The target is a DUF86 domain-containing protein from Cyanophyceae: MNRDKSSLLDIFNAANRVLQFAKGMDKSVLATNEEKQSAILYQIIIIGEATKRLSPEFRSQYPEIPWKDIAGMRDILVHQYDKINATTLWDVVEKDIPELLELLNCLFPDFR

The starting minibinder, 87 residues long: SLRGAKARVAIYQYLKERFSAEEVRIAFEIWDGEDEEANKISIEALEEIINALKELAATLDPNSPEYQEAMLMIERLEKALAAKKAQ

The target site centres on a loop, Pro63 to Pro66, beside helices carrying hydrophobic Ile70 and Leu100, acidic Asp69, Asp96, Glu99 and Glu102, and basic Lys68. All structures and outcomes here are computed, and none is measured. Each mutant is built on the template, the best design so far, and its substitutions are kept only if it comes out ahead.

## Mutant 1

What do K6R and R25A do to the starting binder?

Prediction: The mutant comes out far behind, with no reliable placement. In the template, Lys6 on helix 1 forms a salt bridge with target Glu102, and Arg25 on helix 2 rests against target Ser60. Arginine preserves the first charge while alanine removes most of the second side chain, but neither is tested alone.

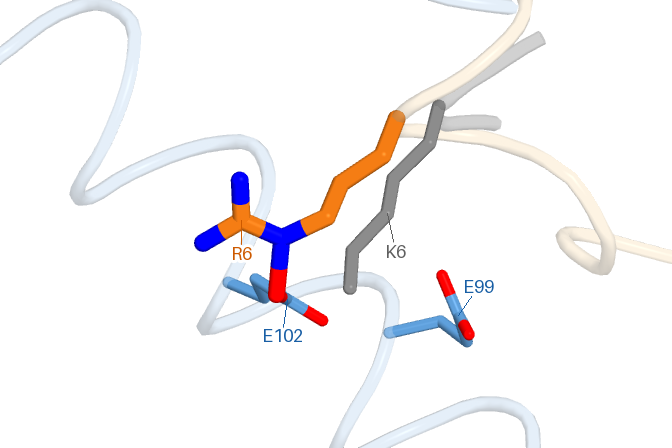
K6R near target Glu99 and Glu102, with the old side chain gray, the new one orange and target residues blue. Here and below, any dashes link polar atoms that lie close in one sampled model; only those that persist from model to model count as bonds in the text.

## Mutant 2

How do R8K and V9N, both in helix 1, fare?

Prediction: They are very damaging. Binder Arg8 hydrogen-bonds to the backbone of target Pro63 and Glu64, and binder Val9 lies against that glutamate. The mutant finds no dependable pose, perhaps because lysine lacks arginine's spread of hydrogen-bond donors, or because asparagine makes a nonpolar contact polar.

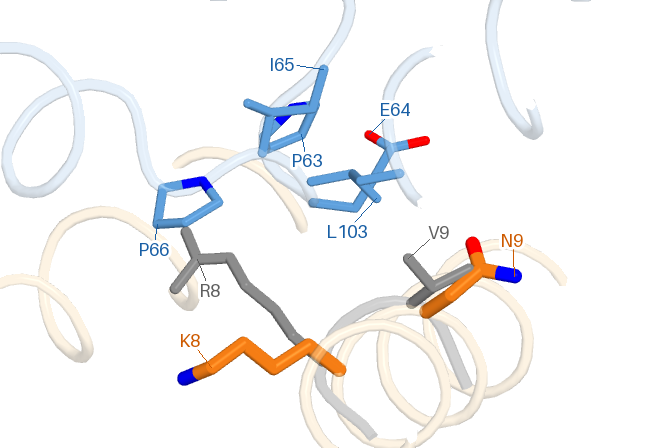
R8K and V9N, overlaid on the template's pose, by target Pro63 to Pro66.

## Mutant 3

What follows from L2N with R25S?

Prediction: The design falls far behind, and its position becomes uncertain. Leu2, in the binder's opening loop, nestles among target Asp69, Ile70, Asp96 and Leu100. Polar asparagine probably suits this partly hydrophobic patch poorly, while serine may fall short of target Ser60.

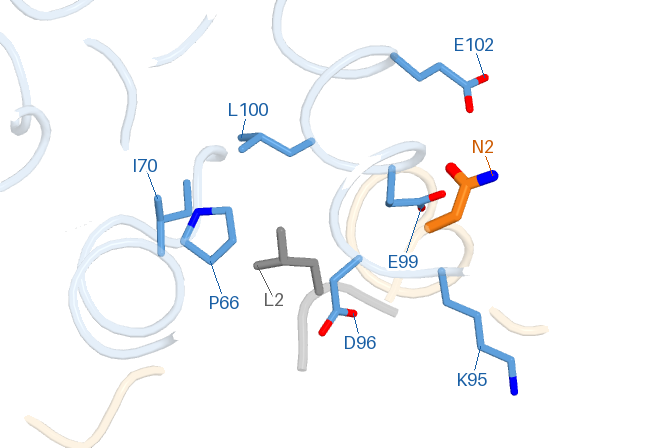
L2N, overlaid on the template's pose, near target Ile70, Asp96 and Leu100.

## Mutant 4

Do R8A and F28Y help or hurt?

Prediction: Together they are very damaging, and no convincing complex forms. Alanine cannot make binder Arg8's hydrogen bonds to the target loop. Binder Phe28, on helix 2 against target Pro63, gains only a hydroxyl, chemically the milder change.

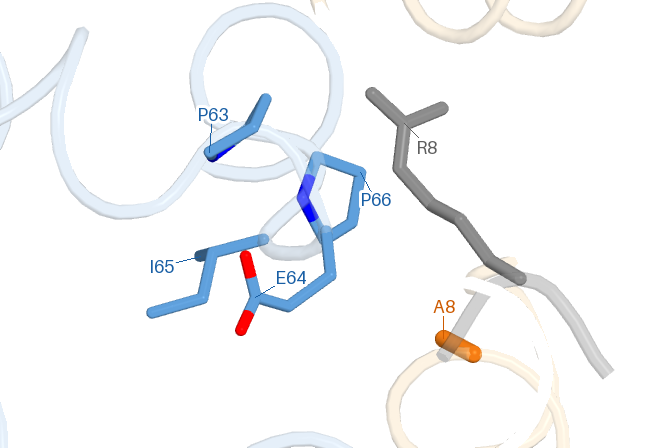
R8A beside target Pro63 to Pro66.

## Mutant 5

What if Y12F accompanies F28Y?

Prediction: This mutant comes out ahead and becomes the template. On binder helix 1, Phe12 keeps tyrosine's contacts with target Pro63 and Glu64, while binder Tyr28 now reaches Glu64 as well as Pro63. Either could supply the gain. Since Tyr28 is accommodated here, R8A looks the likelier cause of mutant 4's setback.

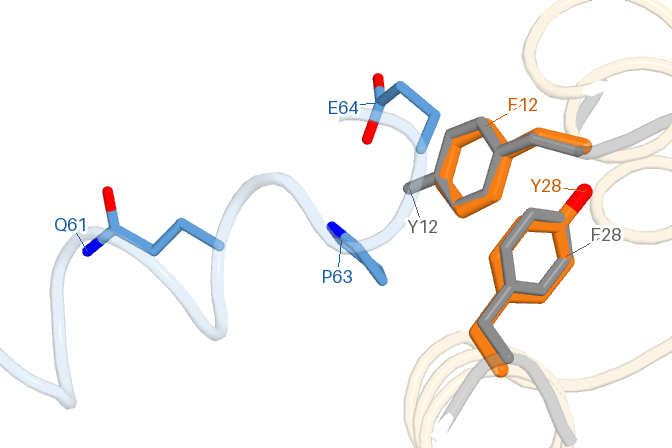
Y12F and F28Y by target Gln61, Pro63 and Glu64.

## Mutant 6

How does the template take R3A and Y28R?

Prediction: It drops far behind, without a trustworthy pose. Binder loop residue Arg3 only grazes target Asp96, whereas binder Tyr28 lies on target Pro63 and Glu64. Trading that ring for a flexible, charged chain is plausibly the greater loss, since aromatic faces pack well against proline.

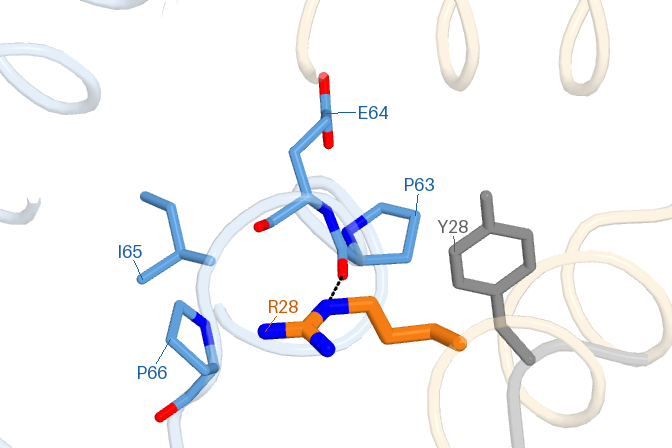
Y28R beside target Pro63 to Pro66.

## Mutant 7

What is the effect of S1D and R25E?

Prediction: The pair is severely damaging, leaving the binder's placement unresolved. In the template, terminal Ser1 brushes target Asp69 and Asp96, and Arg25 now leans on target Pro63. Both substitutions add negative charge, which this acidic site may repel.

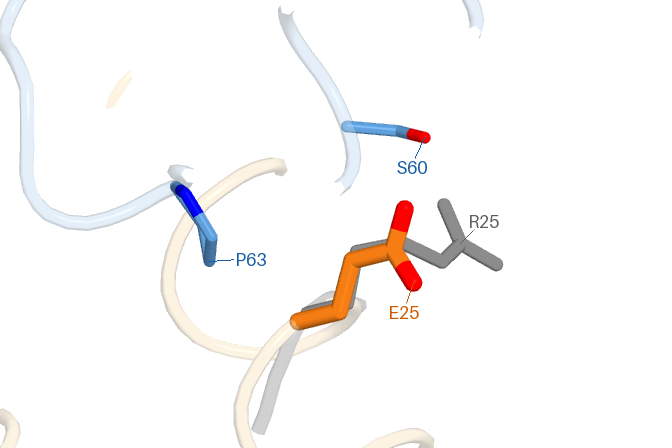
R25E near target Ser60 and Pro63.

## Mutant 8

Where do F12S and R25H leave the design?

Prediction: It ends far behind. Binder Ser12 hydrogen-bonds to target Glu64 but gives up Pro63, and binder His25 only skims target Ser60 and Pro63. The binder's Leu2 and Arg8 lose contacts too. Gains elsewhere, including a salt bridge from binder Lys16 to target Glu64, apparently cannot compensate.

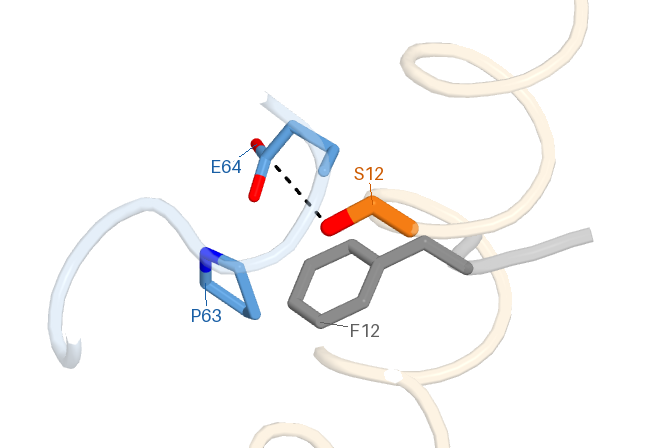
F12S beside target Pro63 and Glu64.

## Mutant 9

What happens with A5D and K6Y in helix 1?

Prediction: They are highly damaging, and no clear pose emerges. Binder Ala5 lightly touches target Glu99 and Leu103, so aspartate would put acid beside acid. Tyrosine, being uncharged, cannot keep binder Lys6's salt bridge to target Glu102.

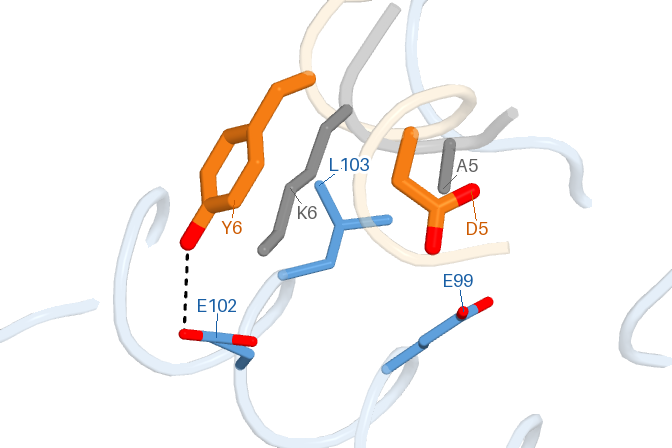
A5D and K6Y near target Glu99, Glu102 and Leu103.

## Mutant 10

How do R25F and E34Y compare with the template?

Prediction: They come out far behind. Binder Phe25 keeps arginine's contact with target Pro63 and adds Ser60. In a binder loop, however, Glu34's salt bridge to target Lys68 gives way to a tyrosine with no lasting partner, which may be the main cost.

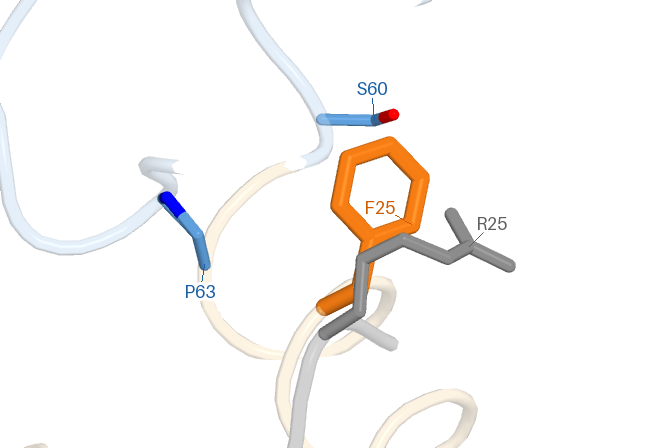
R25F beside target Ser60 and Pro63.

## Mutant 11

What about Y28H and D32Q in helix 2?

Prediction: The damage is large, and the binder has no settled position. Histidine offers target Pro63 and Glu64 a smaller, more polar ring than binder Tyr28. Binder Asp32 scarcely meets target Lys68, though neutralizing it may remove some attraction.

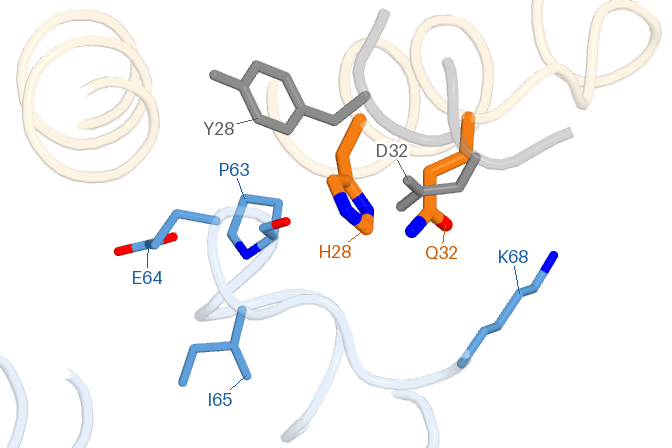
Y28H and D32Q near target Pro63, Glu64 and Lys68.

## Mutant 12

Which way does K6R with R8Y move the design?

Prediction: It slips far behind, with no credible pose. Binder position 6 stays positive, as its salt bridge to target Glu102 requires. Suspicion falls more on tyrosine, which cannot reproduce the way binder Arg8 donates hydrogen bonds to the target loop's backbone.

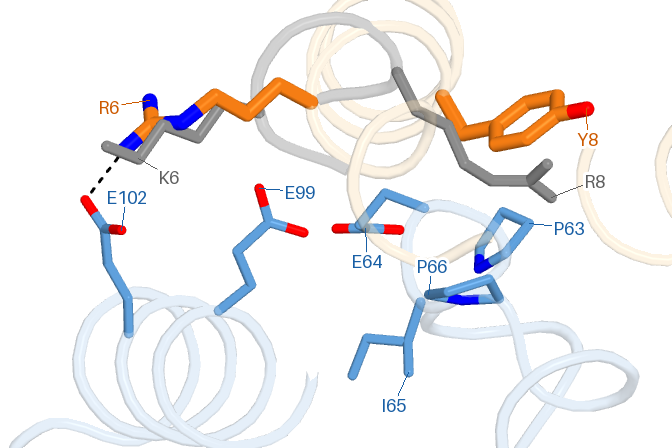
K6R and R8Y with target Pro63 to Pro66, Glu99 and Glu102.

## Mutant 13

What do V9R and F12D bring?

Prediction: They are strongly damaging, and the complex is left undefined. Binder Val9 and Phe12 both lie against target Glu64. Aspartate would bring a like charge there and take the ring off target Pro63, while arginine may be too bulky for valine's place.

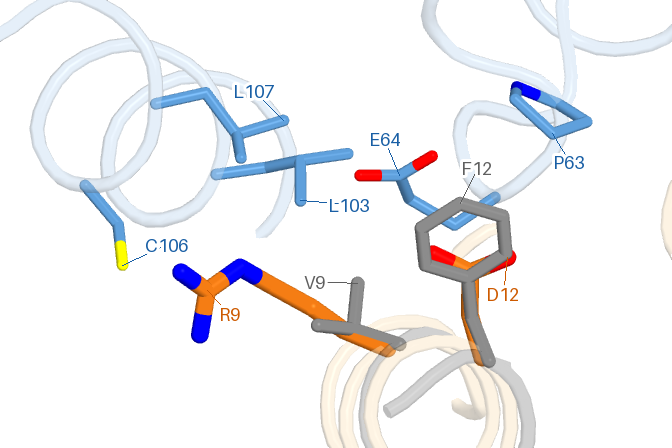
V9R and F12D near target Pro63, Glu64 and Leu103.

## Mutant 14

How does the binder respond to R8H and F12W?

Prediction: It comes out far behind. Binder His8 keeps the backbone hydrogen bond to target Pro63 but loses the one to Glu64, while binder Trp12 still covers both residues. The pose shifts, and binder Leu2 loses target Asp69 and Leu100, suggesting that reshaping the loop contacts unsettles the neighbouring patch.

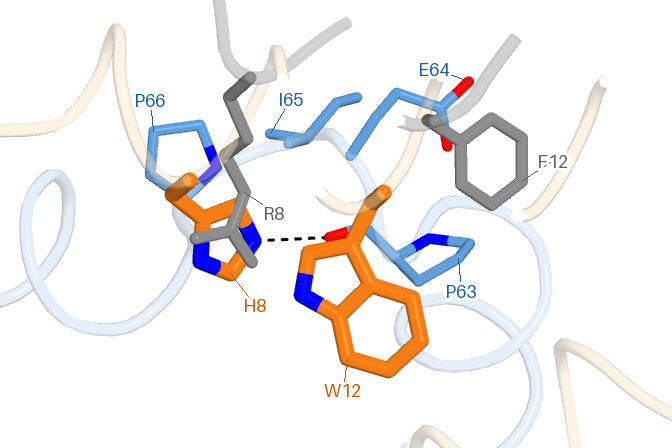
R8H and F12W beside target Pro63 to Pro66.

## Mutant 15

What results from K6R with P65L?

Prediction: The pair is advantageous, and both enter the template. Where binder Lys6 forms a salt bridge only with target Glu102, Arg6 bridges to both Glu99 and Glu102, as its broad charged group allows. Binder position 65, in helix 5, has no stable target contact before or after. The extra bridge is a plausible explanation, but leucine could also help by steadying its helix.

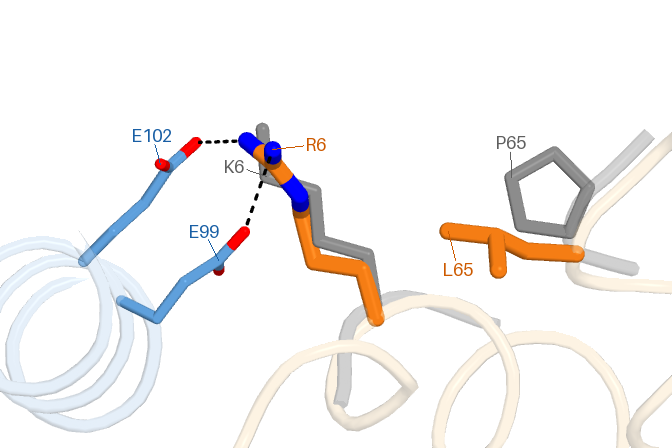
K6R and P65L, with target Glu99 and Glu102.

## Mutant 16

How do L2P and F12Y turn out?

Prediction: The mutant lands far behind. Binder Tyr12 keeps phenylalanine's contacts. Binder Pro2, however, touches only target Asp96, losing leucine's hold on Asp69, Ile70, Glu99 and Leu100. The backbone hydrogen bond to Asp96 also disappears, consistent with proline's lack of an amide hydrogen.

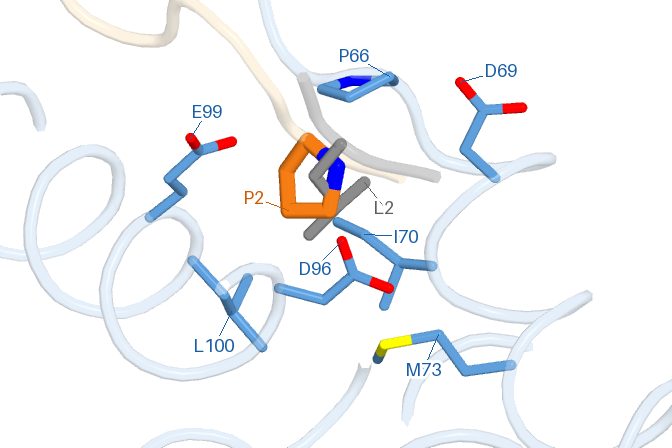
L2P near target Asp69, Ile70, Asp96 and Leu100.

## Mutant 17

What comes of R3Y and F12A?

Prediction: They are very damaging. Binder Tyr3, like arginine, only grazes target Asp96. Binder Ala12 keeps target Glu64 but loses Pro63, and binder Arg8 slips off target Ile65 and Pro66. Binder Lys16 gains contacts, but as in mutant 8, they seem a poor exchange for the ring.

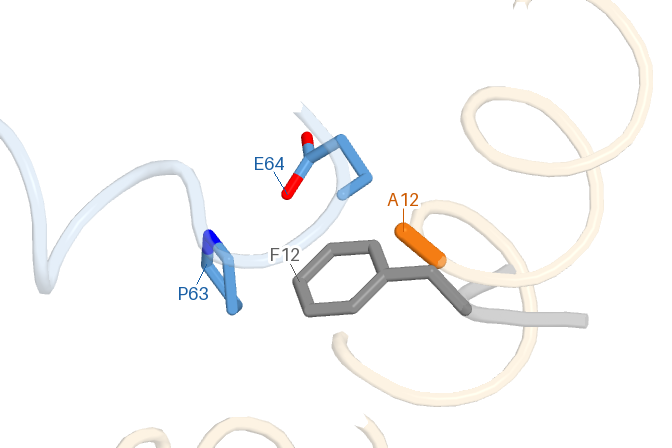
F12A beside target Pro63 and Glu64.

## Mutant 18

Where do F12Y and Y28F place the design?

Prediction: It comes out behind. Binder Tyr12 still meets target Pro63 and Glu64, while binder Phe28 keeps only Pro63. Reversing mutant 5 thus supports that pairing without separating its two substitutions, and the contacts do not explain any preference at position 12.

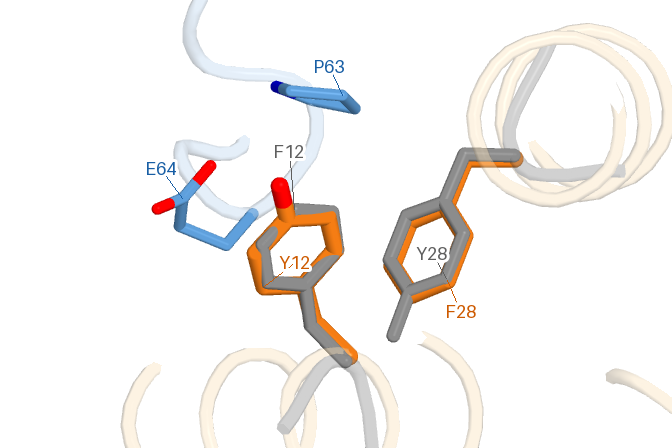
F12Y and Y28F by target Pro63 and Glu64.

## What the target wants

The best design is mutant 15, which carries K6R, Y12F, F28Y and P65L and comes out far ahead of the start in the prediction, with a confidently modelled interface: SLRGARARVAIFQYLKERFSAEEVRIAYEIWDGEDEEANKISIEALEEIINALKELAATLDPNSLEYQEAMLMIERLEKALAAKKAQ

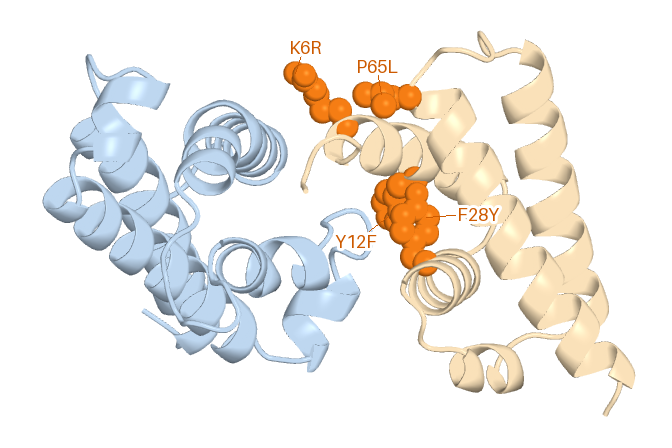
The final complex, with the target pale blue, the binder pale orange and side chains changed from the start as orange spheres.

Because substitutions come in pairs, each position's needs are inferred. At the target's Pro63 and Glu64, the predictions favor a binder with Arg8 for backbone hydrogen bonds and Phe12 and Tyr28 for aromatic packing, supported by compact Val9 and long Arg25. On the target helices, they favor hydrophobic Leu2 against target Ile70 and Leu100, positive Arg6 between target Glu99 and Glu102, and negative Glu34 at target Lys68, which also hydrogen-bonds to the backbone of binder Asp32.

The predictions disfavor mutants that replace binder Leu2 or Arg8, remove the ring at position 12 or 28, give up the salt bridges, or bring more negative charge toward the target's acidic residues.